Researcher: A binder for this site has to cover exposed hydrophobic side chains while accommodating the charged groups among them, which are costly to take out of water without a partner. The target is ClpX, the ATP-binding subunit of the ATP-dependent Clp protease, from Pseudomonadota.

The target segment: MDLEFRDEALDAIAKKAMARKTGARGLRSIVEAALLDTMYDLPSMEDVEKVVIDESVIDGQSKPLLIYGKPEAQQASGE

The starting minibinder, of 70 residues: SALVRFFNRLLNSIDYALEHDPDKALRDFKRAAKKQKGILPKAASSFVDFFTKIVPIAKTMEAEEAEHHQ

How do they meet?

Modeller: All structures and outcomes here are computed predictions, untested by experiment. From the binder's first helix, L3, V4, F7 and L11 lie along the target between R28 and P43, while binder N12 and D15 make polar bonds to target R28. From the third helix, F47 and F50 cover a patch that includes target L3, F5, L10 and I13, and binder M61 reaches target A17 and M18.

Researcher: With that design as the reference, what do I14V and F47I do?

Modeller: Predicted affinity is about the same, so the reference stays. Binder I14 only grazes target L27, and valine has no steady contact. Binder I47 meets target L3, F5 and M39 just as phenylalanine does, which suggests that this patch does not require an aromatic ring.

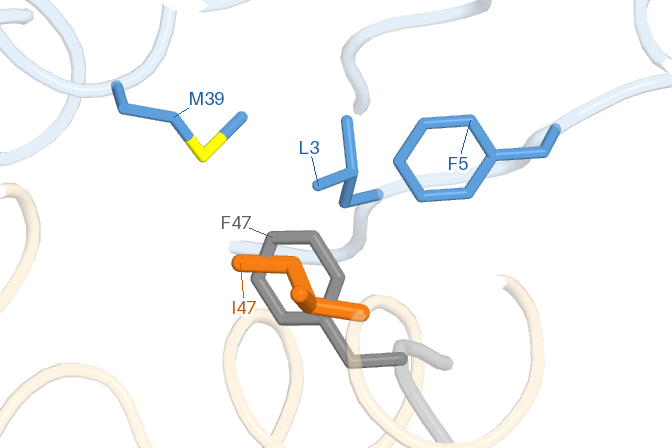
Binder F47I beside target L3, F5 and M39, with the old side chain gray, the new one orange and target residues blue. Each close-up shows one of several predicted models, with close polar atoms joined by dashes; the text goes by what most predictions agree on, which may be fewer bonds.

Researcher: What about K42Y?

Modeller: The mutant ranks level with the reference and is not kept. Lysine and tyrosine both rest against target M1 from the third helix, so the ring finds no new partner.

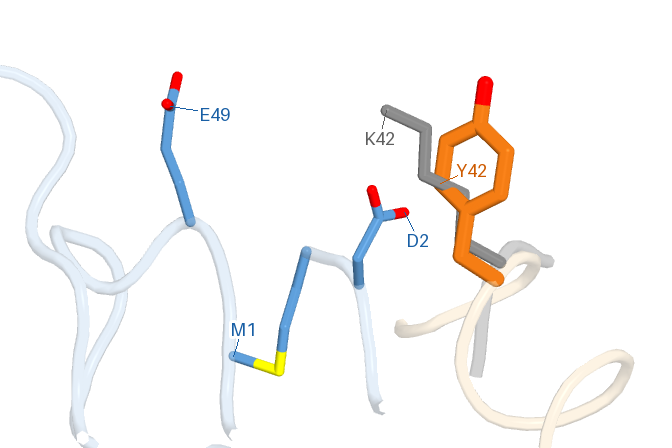
Binder K42Y with target M1, D2 and E49.

Researcher: And L18F with E65Q?

Modeller: The pair is expected to make little difference. In the first helix, the larger F18 retains target A24 and extends to L27. In the third, position 65 trades a faint touch on target G23 and A24 for one on M18. Neither substitution carries forward.

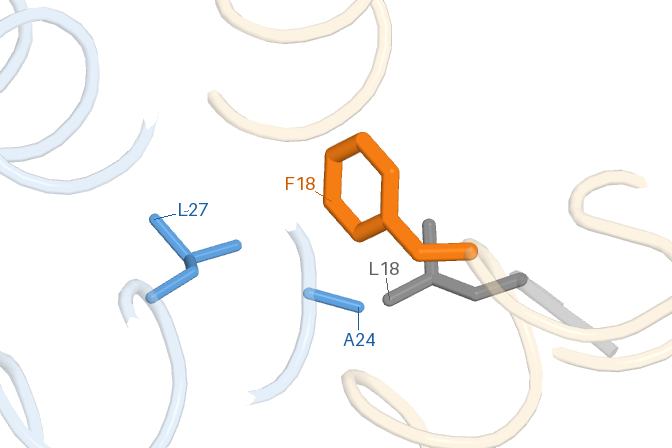
Binder L18F with target A24 and L27.

Researcher: Suppose L18F comes with E64V instead.

Modeller: Predicted affinity again holds steady, and so does the reference. Binder F18 reaches target L27 as before, and V64 settles against target M18, which glutamate only skims. Extra hydrophobic contact does not automatically improve a design.

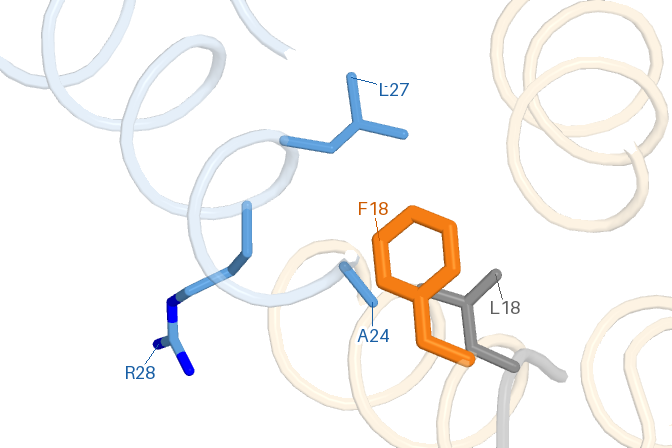
Binder L18F with target A24, L27 and R28.

Researcher: How does the mutant with L11F and I54V fare?

Modeller: It ranks far lower and is dropped. In the reference, binder L11 sits among target R28, V31 and E32, and binder I54 touches target I13 and L27. The mutant cannot be placed reliably on the target, so its contacts are unknown. A ring might crowd the site at 11, but valine's smaller size at 54 could also matter.

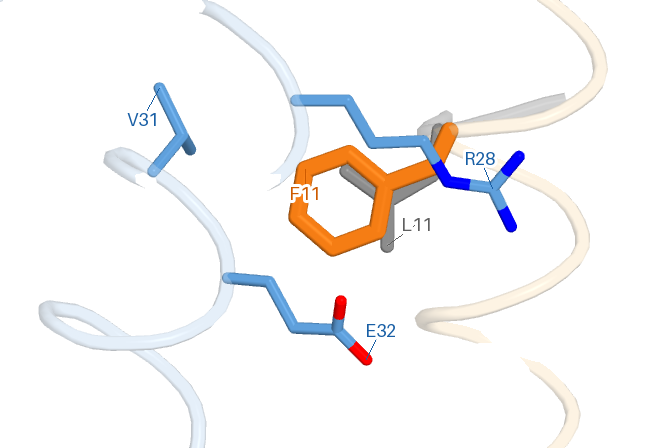
Binder L11F with target R28, V31 and E32.

Researcher: What happens with L11D and E64I?

Modeller: Predicted affinity falls sharply, and the reference stands. Again no dependable bound arrangement emerges. Aspartate would put a negative charge beside target V31 and E32, whereas binder E64 hardly reaches target M18. Both mutants lacking L11 fare badly, which suggests that leucine suits that site, though neither isolates it.

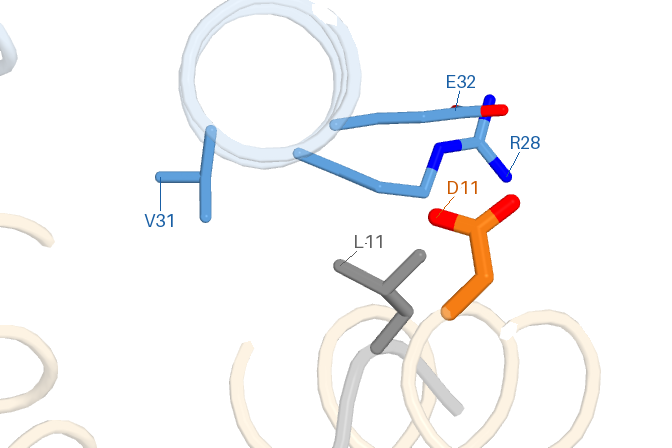
Binder L11D with target R28, V31 and E32.

Researcher: What about F47L, K53R and A58I, all in the third helix?

Modeller: Together they are expected to enhance affinity, and this mutant becomes the reference. Binder R53 keeps lysine's contact with target L10, adding a salt bridge to target D7 and a hydrogen bond to the backbone of F5; arginine's broad charged tip can serve several partners. Binder I58 leans on target L27, which alanine scarcely reaches, while binder L47 retains target L3 and M39 but loses F5. Elsewhere, binder I14 now nestles against target L27, R28 and V31, and binder I54 withdraws from L27. The credit cannot be divided among the substitutions.

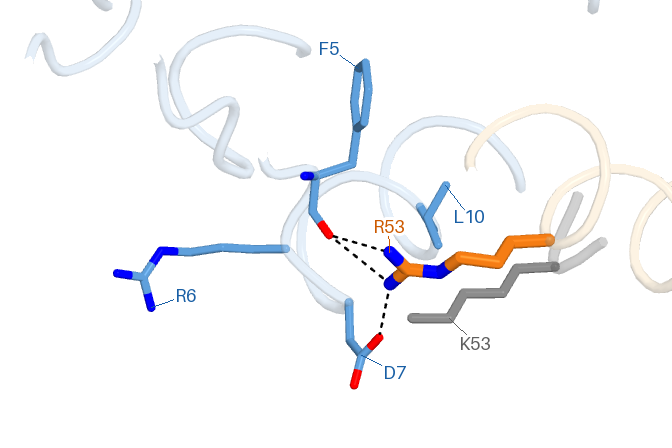
Binder K53R with target F5, R6, D7 and L10.

Researcher: And I14T on that background?

Modeller: It is expected to hurt, so I14 stays. Threonine only brushes target L27, giving up isoleucine's fit against L27, R28 and V31, and binder D15 loses its salt bridge to target R28. Valine is tolerated in the earlier pair, where position 14 is hardly engaged; here a smaller, more polar side chain probably covers the patch poorly.

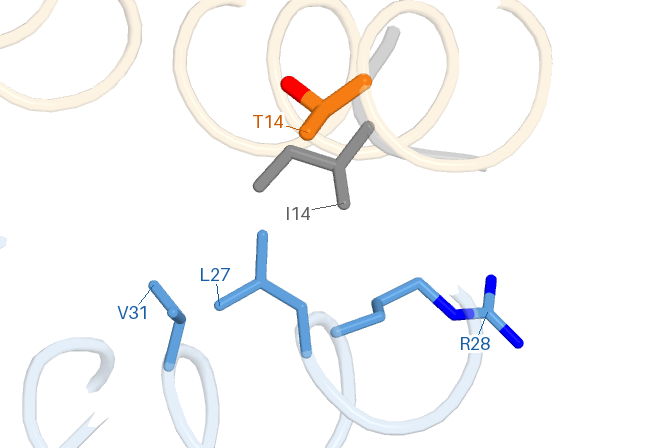
Binder I14T with target L27, R28 and V31.

Researcher: What do L40I, K42H and R53Y do together?

Modeller: Predicted affinity is lower, and none is kept. Binder Y53 still touches target L10 but lacks arginine's bonds to target D7 and the F5 backbone. Binder H42 hydrogen-bonds to target D2, while loop position 40 loses its marginal contacts. Losing arginine is a plausible cause, though not an isolated one.

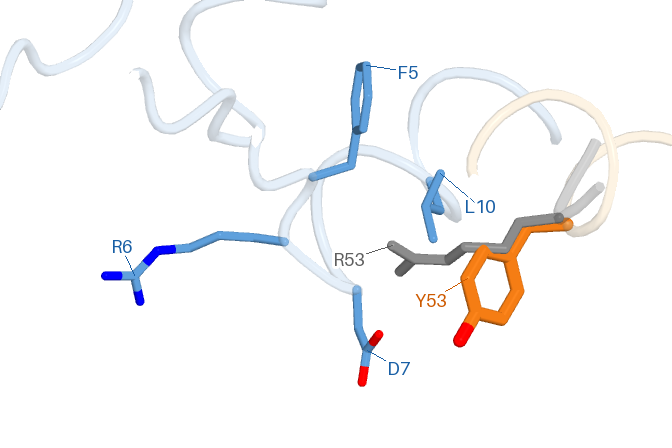
Binder R53Y with target F5, R6, D7 and L10.

Researcher: And L3Y with R53W?

Modeller: This mutant ranks lower and is set aside. Binder W53 covers target L10 and A14, but again arginine's polar bonds disappear. In the first helix, Y3 keeps target L42 and P43 while losing leucine's contact with M39. Either loss could contribute, but both mutants with a ring at 53 suggest that bulk is a poor replacement for those bonds.

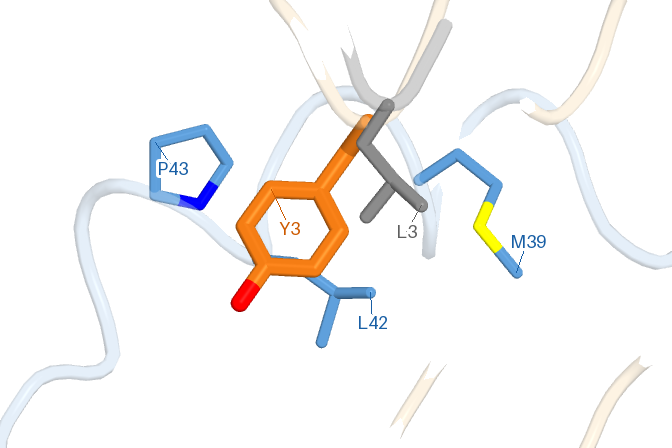
Binder L3Y with target M39, L42 and P43.

Researcher: How about L18A and I54L?

Modeller: Predicted affinity rises, making this the new reference. Binder A18 lies against target A24 and R25, where leucine meets A24 and L27. Position 54 remains only loosely in touch with target L10 and I13. Binder L47 regains target F5 and binder M61 picks up target A14, while binder F50 loses target L35. The helices may sit a little differently, but the contacts do not say which substitution helps.

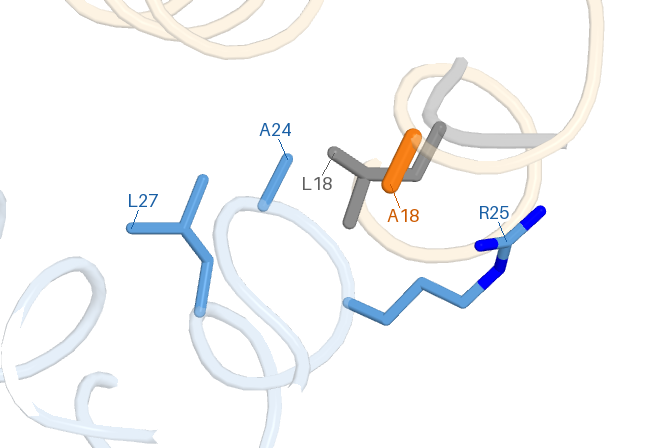
Binder L18A with target A24, R25 and L27.

Researcher: What comes of Q36M with M61L?

Modeller: The ranking is essentially unchanged, so neither is adopted. Loop position 36 has no lasting target contact either way. Binder L61 covers much the same surface as methionine, including target A17, M18, A24 and L27, and exchanges A14 for G23. Either hydrophobic side chain seems adequate.

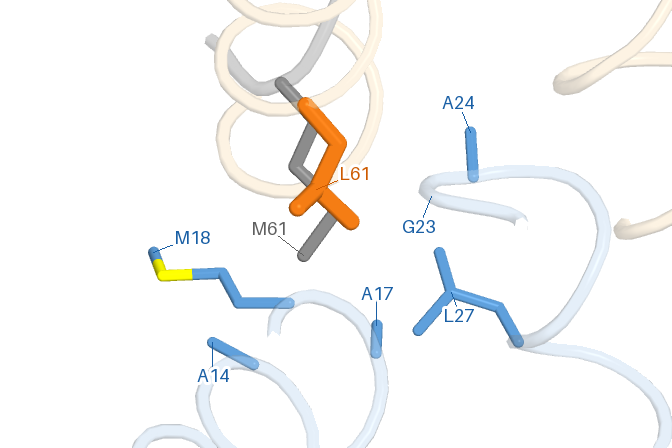
Binder M61L with target A14, A17, M18, G23, A24 and L27.

Researcher: And S46A with E64I?

Modeller: The pair is expected to help, and both enter the reference. Binder A46 stays against target L3 but gives up serine's hydrogen bond to its backbone, and nearby binder K42 gains a salt bridge with target D2. Binder I64, like glutamate, merely skims target M18. Alanine's preference for helices may outweigh the lost bond, though its effect is not separated from that of I64.

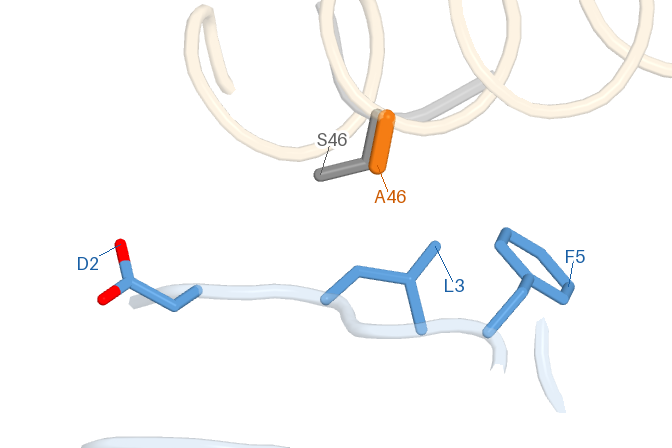
Binder S46A with target D2, L3 and F5.

Researcher: What does D15Y do alone?

Modeller: Predicted affinity hardly moves, and D15 remains. Aspartate forms a salt bridge from the first helix to target R28, whereas tyrosine makes only glancing contact. The contacts do not explain why this costs so little; perhaps interactions with water offset much of the bridge's value.

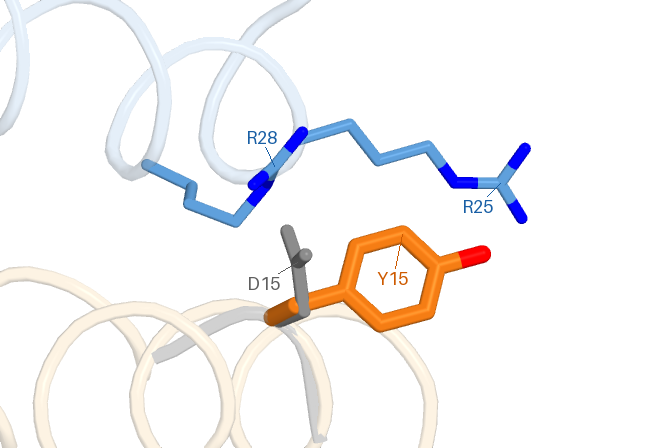
Binder D15Y with target R25 and R28.

Researcher: And A43I?

Modeller: Predicted affinity is higher, and the mutant becomes the reference. Near the start of the third helix, alanine scarcely reaches target M1 and L3, while isoleucine fits against both, although binder K42 loses its contact with M1. This substitution comes alone, so the gain belongs to it, probably through burial of those hydrophobic side chains.

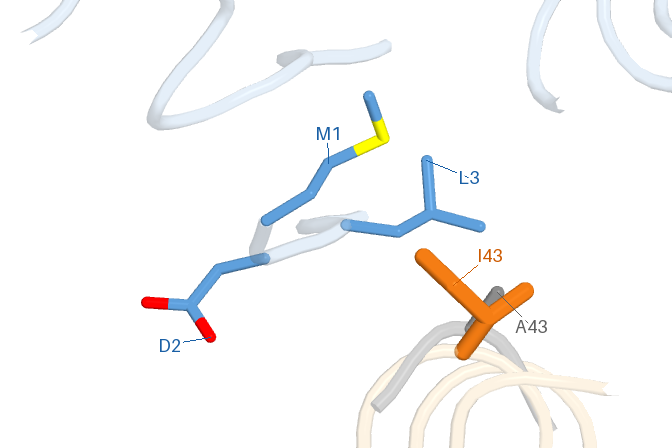
Binder A43I with target M1, D2 and L3.

Researcher: What about L40V and F50W?

Modeller: They are expected to reduce affinity greatly, and both are dropped. Binder V40 loses only a faint touch on target M1. Binder W50 has the same target neighbours as phenylalanine, F5, L10, I13 and V31, so the contacts alone do not explain so large a fall. The bigger ring may strain this central site, but the loop substitution cannot be excluded.

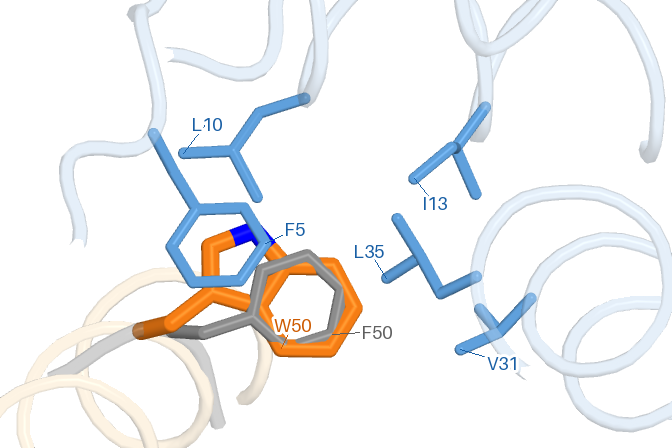
Binder F50W with target F5, L10, I13, V31 and L35.

Researcher: How does E65F compare?

Modeller: It ranks about the same and is not carried forward. Phenylalanine lies across target K21, T22 and G23, where glutamate only brushes the loop. Binder E62 gains a hydrogen bond to the backbone of target A24, but binder M61 loses target A14. More contact at this edge brings no evident net benefit.

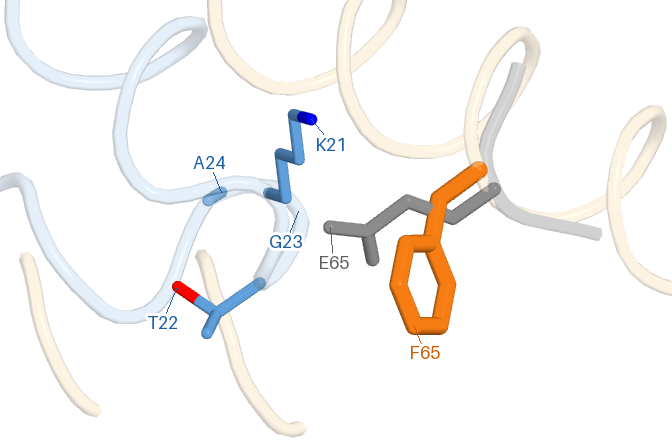
Binder E65F with target K21, T22, G23 and A24.

Researcher: Which design ranks highest overall?

Modeller: The one carrying L18A, A43I, S46A, F47L, K53R, I54L, A58I and E64I. It ranks far higher than the start, and its interface is predicted with confidence.

Its sequence: SALVRFFNRLLNSIDYAAEHDPDKALRDFKRAAKKQKGILPKIASALVDFFTRLVPIIKTMEAIEAEHHQ

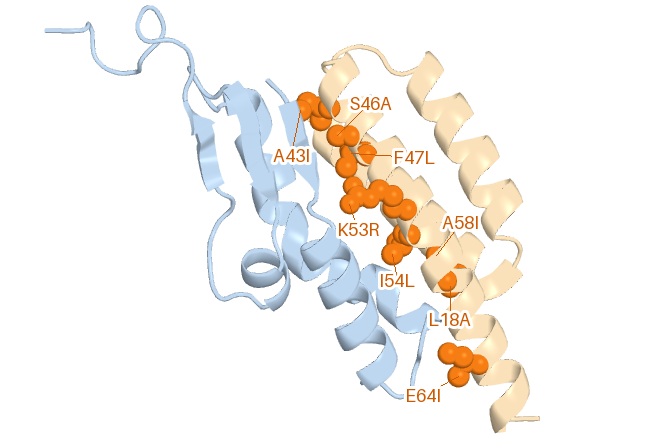
The whole final complex, with the target pale blue, the binder pale orange and side chains that differ from the start as orange spheres.

Researcher: What does this target want from a binder?

Modeller: The predictions favor a closely fitted hydrophobic face across two helices. On the first, binder L3, V4, F7, L11 and I14 cover the target from L27 to P43. On the third, they favor isoleucine at 43 against target M1 and L3, and retain phenylalanine at 50 among target F5, L10, I13 and V31. Binder positions 47 and 61 accept more than one hydrophobic side chain. Isoleucine at 58, against target L27, and alanines at 18 and 46 are favored as parts of combinations.

Among polar contacts, the predictions point to arginine at 53, reaching target D7 and the F5 backbone, although that evidence also comes from combined substitutions. The salt bridge from binder D15 appears dispensable.

They disfavor threonine at 14 and, with less certain attribution, aspartate or phenylalanine at 11, tryptophan at 50 and aromatic rings at 3 or 53. Rings at 18, 42 or 65 bring no predicted gain in affinity, so added bulk seems useful only where it improves the fit.